Nanobody substitutions against diaminopimelate epimerase

The target was diaminopimelate epimerase from Bacillaceae, possibly a single domain of it. The site combined a strand near the start of the chain with a helical stretch near its end.

Target: MSEDYAFRFHIKDSYPIDKPETKEAVVFTKIKTKAGDILFEGDVRVHVTSIGIFPVVKDIASAVSNKSLRQLLTAEVKRYVRPHRNFL

Starting nanobody (VHH): QVQLQESGGGLVQAGGSLRLSCAASGTSVSDLTVGWYRQAPGKERELVAGIFVSGFIFYADSVKSRFTISRDNAKNTVYLQMNSLKPEDTAVYYCAAIDERYTGGMYWGQGTQVTVSS

Here is the predicted structure of the unmutated complex.
Amino acid sequence: MSEDYAFRFHIKDSYPIDKPETKEAVVFTKIKTKAGDILFEGDVRVHVTSIGIFPVVKDIASAVSNKSLRQLLTAEVKRYVRPHRNFL
Amino acid sequence: QVQLQESGGGLVQAGGSLRLSCAASGTSVSDLTVGWYRQAPGKERELVAGIFVSGFIFYADSVKSRFTISRDNAKNTVYLQMNSLKPEDTAVYYCAAIDERYTGGMYWGQGTQVTVSS
């Protein structure tokens, strides 16, 4: 059940990169278990483009090893970044 | 429920200054990412300045060095100091916020008119 984890995000920085219409957002990411143990605390880069929001796969993989948690992290960070598109 | 109330708009001569205020209620401004948008007649709404919960600050190129965004946690208010105002700064200015405690959309203020005469 995905309710075993709590996610906290905030955007630390954003800048254009050498890809058309792409900004790279640096997202502080903290993942806790229900018991309060910190599984990950660090940055996840997210590419914000005209056609979508794409977390950097290498950063997701480095954050957590569990496949289902990686999928959940990917979904949650995209959901977090989406309303910030107009600020980036 | 986050609510935003803008104030400080008005008529000012070119070269003058105004300070806009965005008073937040329903949560601490320290939990909010806040932006100032403007919309001139016949134009699309544009982001002019933003302050993230992290302290990261964004300015549009058109207002860099002339506008300063700041946050006062004690007054639960975000300010936009506008200096060296130009007629092209004439617009309705809106405060908008994202509540960083939750995944969700933006909250908007009602807007305040800024008119810069030549």

Nothing here was measured experimentally; structures and binding effects are computational predictions. Numbering runs sequentially along each chain, with no antibody scheme applied.

Initially, the binder's CDR2 lay along target strand residues H10 to S14, and CDR3 met target R79, Y80, P83 and H84 on the helix. Binder T33, L47, F52, I98 and M106 gathered around target F87. Each variant was made from, and compared with, the best design so far, called the template. Substitutions always refer to the binder.

1. E100Q + G104T ranked far lower than the starting template. Binder E100 had hydrogen-bonded to target Y80 and H84, while G104 had only grazed target P83. The variant could not be placed reliably. Losing the carboxylate may have weakened those bonds, but the two substitutions were not separated.

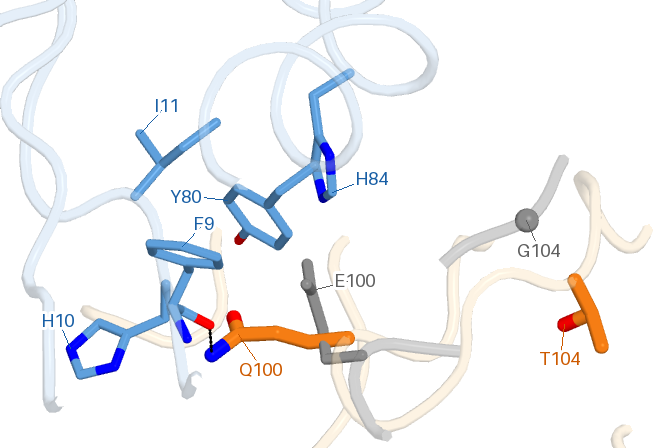
E100Q + G104T near target H10, Y80 and H84, with old side chains gray, new ones orange and target residues blue. Throughout, dashed lines are the polar contacts of just the one model drawn; some don't hold up in repeat predictions, and the text doesn't count them.

2. T33V + S54E + I98N was predicted to impair binding severely. Binder T33 had rested against target F87, S54 had hydrogen-bonded to the target I11 backbone, and I98 had covered target P83, H84 and F87. With both strand and helix contacts altered and no dependable pose, no single cause could be assigned.

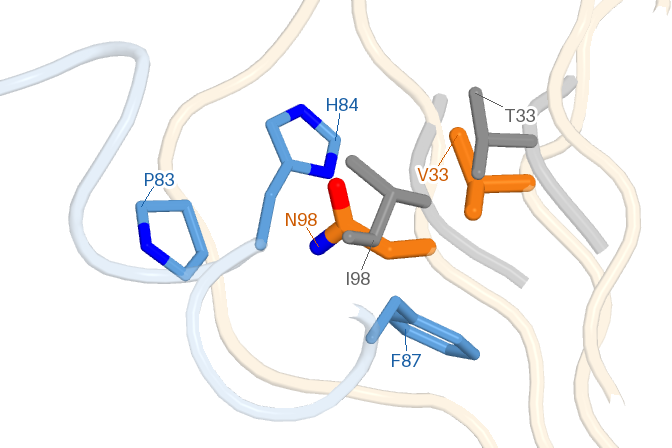
I98N and T33V beside target P83, H84 and F87.

3. F58W + I98A was far inferior by the score. Binder F58 had made only marginal contact with target F87, whereas I98 had sat directly on the helix. Alanine would remove much of that nonpolar surface, although the larger tryptophan might also have interfered. The variant's position was uncertain.

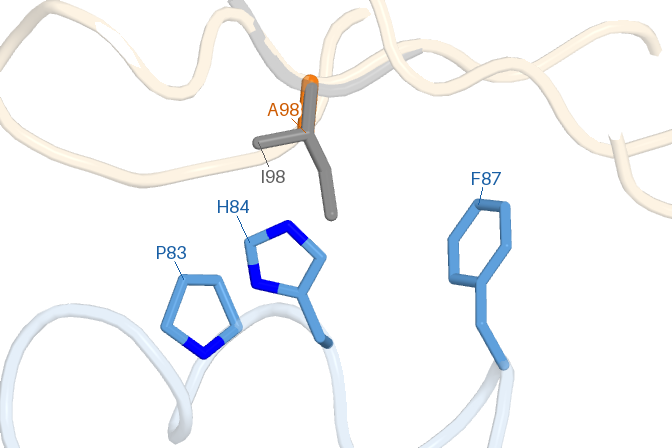
I98A laid onto the template's pose, with target P83, H84 and F87.

4. T33S + S54E ranked far below the template and gave no trustworthy complex. Serine lacks a methyl group that may have helped binder T33 contact target F87. Glutamate replaced the short hydroxyl at binder 54 with a long, charged group, plausibly a poor partner for the target I11 backbone.

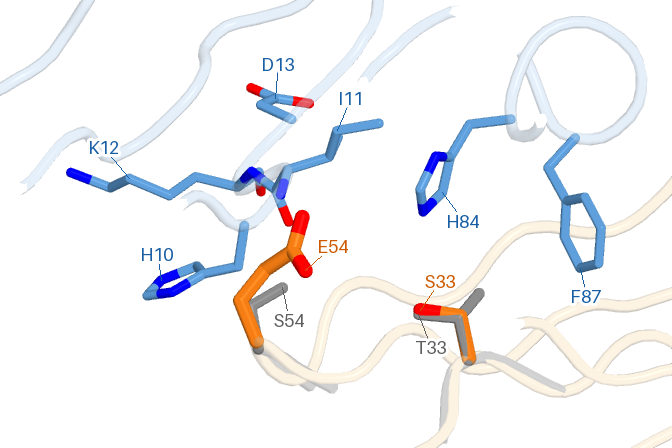
T33S + S54E laid onto the template's pose, with target I11, K12, H84 and F87.

5. With A96D, predicted binding was impaired. This alanine at the base of CDR3 had just brushed target F87. A charge so near the aromatic ring was probably costly to shield from water, though no reliable pose was available to check that.

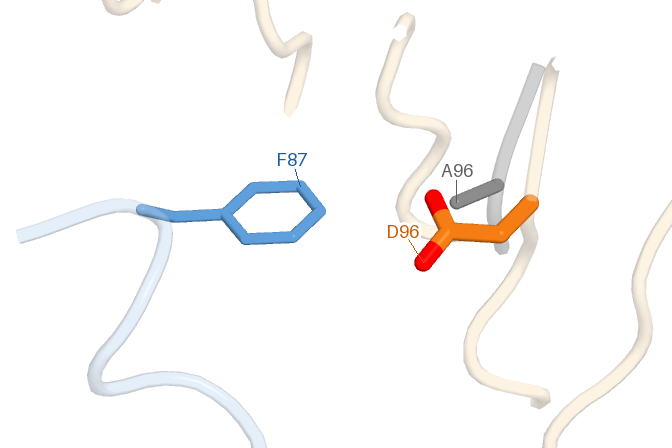
A96D next to target F87.

6. G104V ranked about level with the template and was not kept. Glycine had skimmed target P83, and valine found no consistent partner. Elsewhere, binder Y37 gained contact with target F87 and a hydrogen bond to the target N86 backbone, while binder T103 shifted from target R79 to Y80, all without net benefit.

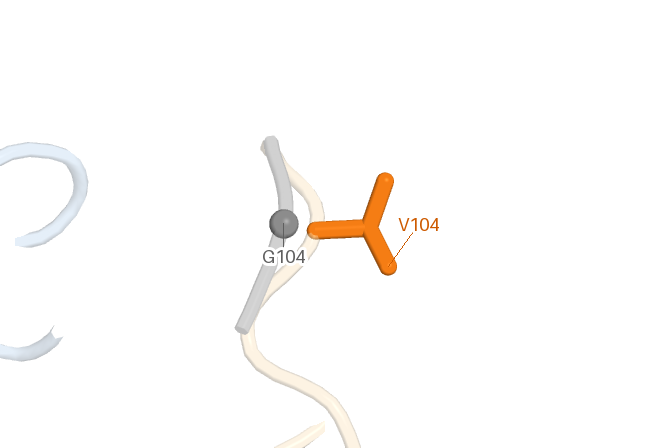
G104V, with no target residue close enough to draw.

7. V53R + E100N was far inferior by the score, and its docking was unresolved. Binder V53 had lain against target H10, where arginine would add bulk and positive charge. Asparagine both shortened and neutralized the side chain that had bonded to target Y80 and H84. Either change could have been responsible.

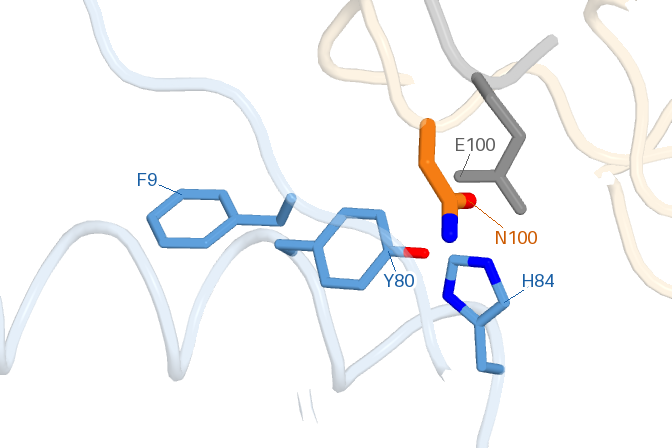
E100N laid onto the template's pose, with target F9, Y80 and H84.

8. E100L alone was predicted to impair binding greatly. Leucine's side chain cannot form the hydrogen bonds that glutamate had made to target Y80 and H84, and no convincing complex emerged. This suggested that hydrophobic bulk could not replace polar recognition of those two rings.

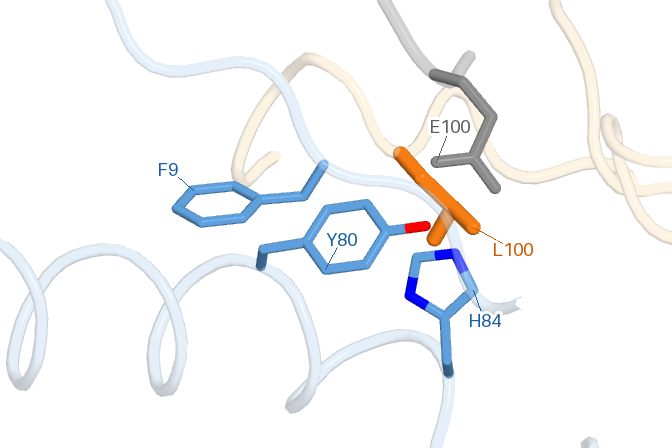
E100L laid onto the template's pose, near target F9, Y80 and H84.

9. Y102N ranked higher and became the template. Neither side chain at this CDR3 position held a lasting target contact, but neighbouring binder T103 moved from target R79 to Y80. The same shift had brought no gain in variant 6, so the contacts did not explain the improvement.

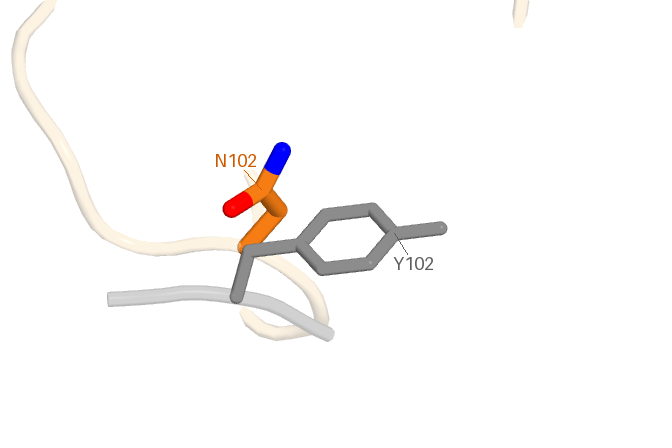
Y102N, with no target residue within drawing range.

10. T103E was inferior to the new template by the score. Threonine had leaned on target Y80; glutamate instead contacted target R79 and formed a salt bridge with it. Charge pairs at a surface compete with water, and this one apparently did not make up for leaving the tyrosine.

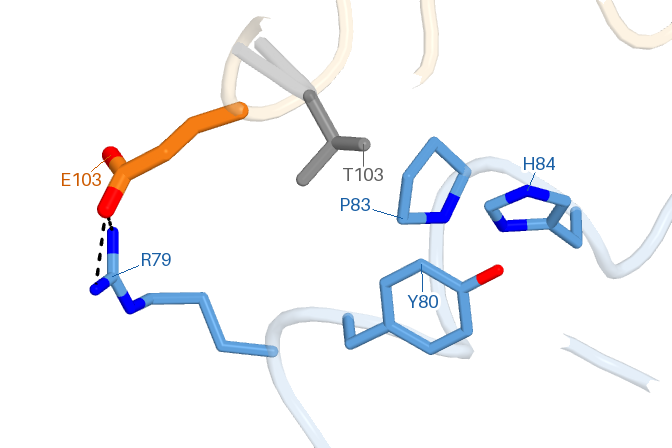
T103E with target R79, Y80, P83 and H84.

11. E100D + T103L was predicted to improve binding, and both substitutions were carried forward. The shorter aspartate preserved the hydrogen bonds to target Y80 and H84. Leucine retained contact with target Y80 and also reached P83, while binder T33 gained packing and a hydrogen bond with target H84. A closer fit along the helix was plausible, but neither substitution could be credited alone.

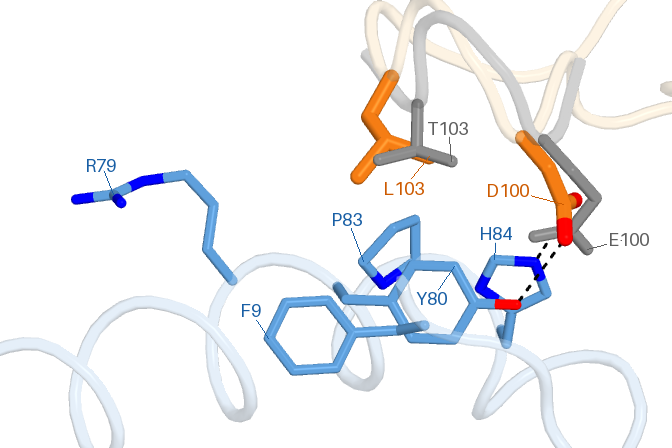
E100D + T103L with target Y80, P83 and H84.

12. I98L + D99Y + D100E ranked far lower. Leucine kept isoleucine's partners, tyrosine at the previously unengaged position 99 only grazed target H84, and glutamate added a hydrogen bond to target H10. However, binder T33 lost its bond to target H84, V53 left target H10, and L103 left target Y80. Altering three consecutive CDR3 residues seemed to have disturbed the surrounding fit.

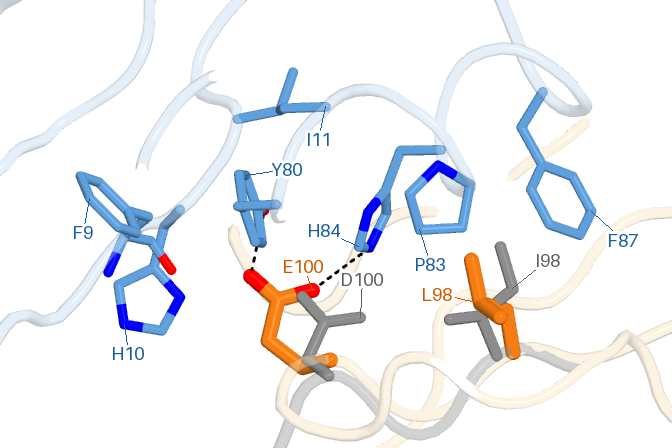
D100E and I98L with target H10, Y80, P83, H84 and F87.

13. For D100T, the prediction was a large loss of binding, with no credible placement on the target. Aspartate had hydrogen-bonded to target Y80 and H84. Threonine can form hydrogen bonds too, so the result pointed to a need for the carboxylate's charge or geometry.

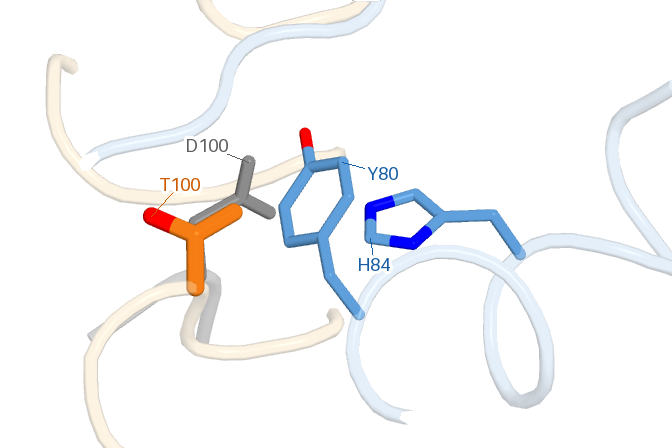
D100T beside target Y80 and H84.

14. S54R ranked lower. Arginine gave up serine's hydrogen bond to the target I11 backbone and lay against target H10, which binder V53 no longer contacted. It also brought positive charge close to target R8. Both the missing bond and repulsion were likely costs.

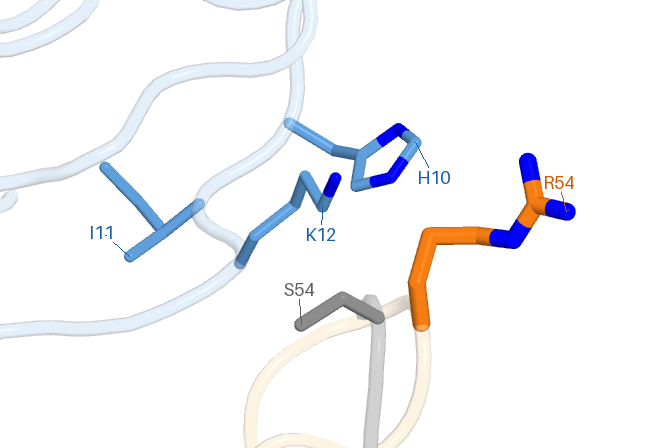
S54R alongside target H10, I11 and K12.

15. V34T was superior by the score and became the template. This CDR1 position scarcely reached target F87 before or after, but binder A96 now settled against that ring. Threonine is a polar near-match for valine in shape, so the benefit may have come indirectly, through a small adjustment of nearby residues.

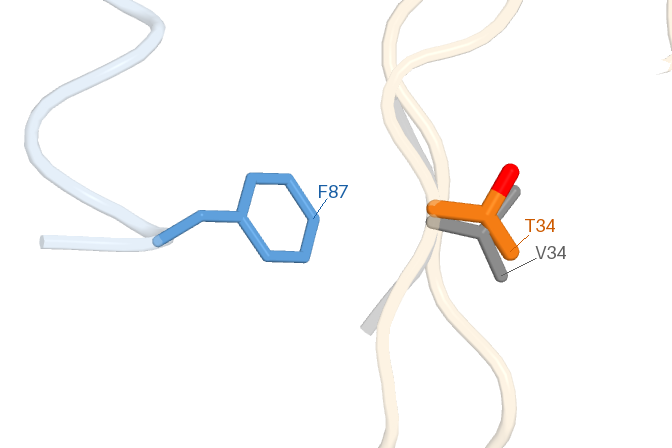
V34T near target F87.

16. F58K + N102Y + L103P ranked higher, and all three were kept. Binder F58 had only skirted target K23, F87 and L88, and its replacement sat near the like charge of target K23. The restored Y102 remained unengaged, while proline held target Y80 but released P83. Binder Y37 gained contact with target F87 as A96 lost it, and binder M106 left target N86. These contacts did not readily explain the gain; stiffening of CDR3 by proline was one untested possibility.

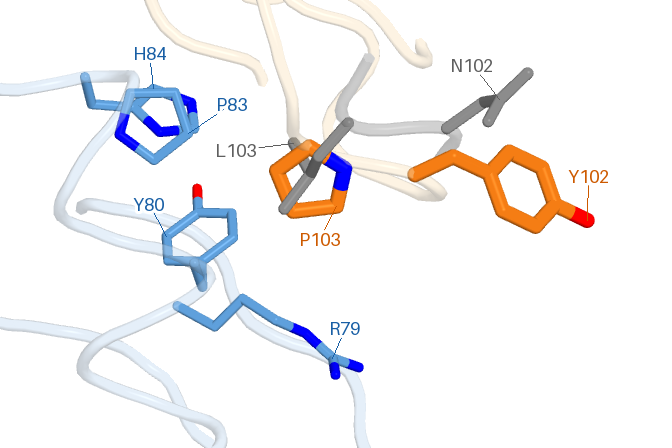
L103P and N102Y with target R79, Y80, P83 and H84.

17. I98N was predicted to impair binding sharply. Asparagine still touched target P83 and H84 and added a hydrogen bond to the P83 backbone, but it lost target F87. Binder M106 regained target N86. Nonpolar coverage of the phenylalanine appeared to be worth more than these additions.

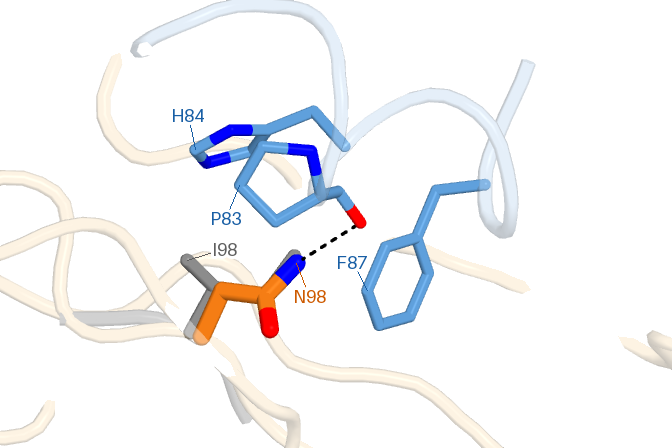
I98N with target P83, H84 and F87.

18. T34W + S54H + G104A was far inferior by the score. Binder positions 34 and 104 stayed at the fringe of the interface, while histidine traded the target I11 backbone bond for contact with target H10. Binder T33 lost its bond to target H84, although K58 gained one to the target L88 backbone. The lost bonds and tryptophan's bulk were all possible causes.

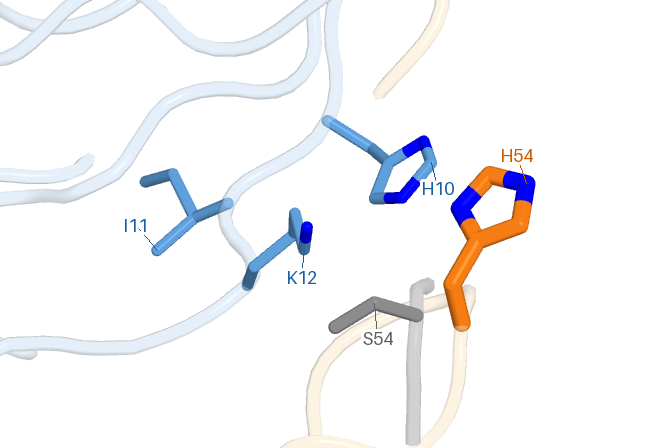
S54H alongside target H10, I11 and K12.

19. G35L + S54D ranked far below the template. Leucine pressed against target F87, which glycine had hardly reached, but binder T33 lost that ring and Y37 lost its bond to the target N86 backbone. Aspartate gave up the target I11 backbone bond and only skimmed the strand. A new bond from binder K58 to the target L88 backbone evidently did not compensate, and the substitutions' separate effects remained unknown.

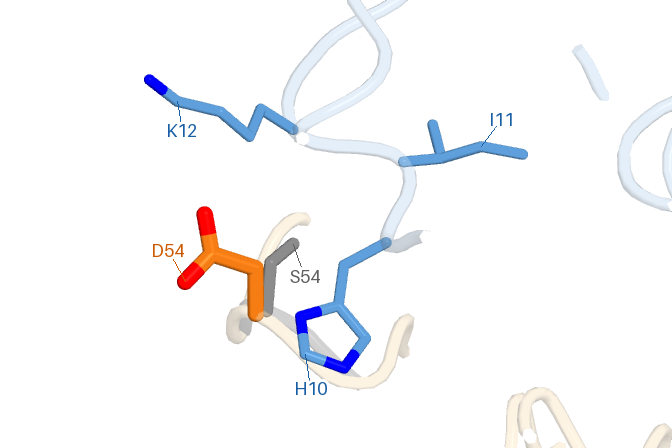
S54D alongside target H10, I11 and K12.

The best design was variant 16, which differed from the start by V34T + F58K + E100D + T103P. It ranked far higher than the starting nanobody, and its interface was predicted with confidence.

Final nanobody: QVQLQESGGGLVQAGGSLRLSCAASGTSVSDLTTGWYRQAPGKERELVAGIFVSGFIKYADSVKSRFTISRDNAKNTVYLQMNSLKPEDTAVYYCAAIDDRYPGGMYWGQGTQVTVSS

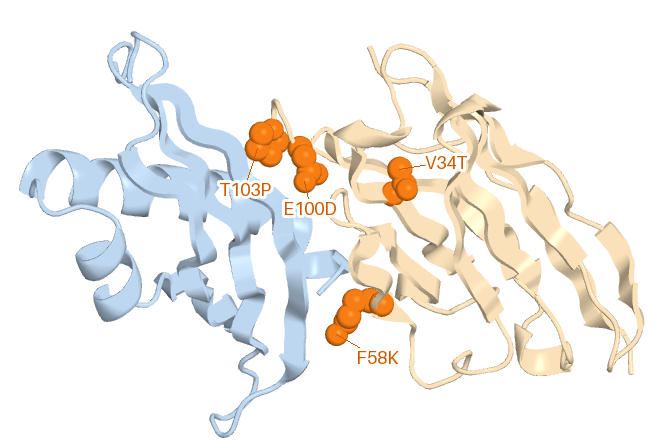
The final complex, with the target pale blue, the binder pale orange and side chains differing from the start shown as orange spheres.

For this target, the predictions favored a largely nonpolar enclosure for target F87, formed by binder T33, Y37, L47, F52, I98 and M106. Isoleucine was the preferred residue at binder 98. They also favored a carboxylate at binder 100 facing target Y80 and H84, with aspartate in the best design; every variant with a neutral residue there ranked far lower. At binder 103, leucine and proline against target Y80 each appeared in improved combinations.

Along the strand, the favored designs kept binder V53 on target H10, F56 across target K12 to S14, and a small serine at binder 54 bonded to the target I11 backbone. Every variant replacing that serine ranked lower, although only arginine was tested alone. The predictions argued against a charge at binder 96, asparagine at 98, and trading the target Y80 contact at binder 103 for a salt bridge.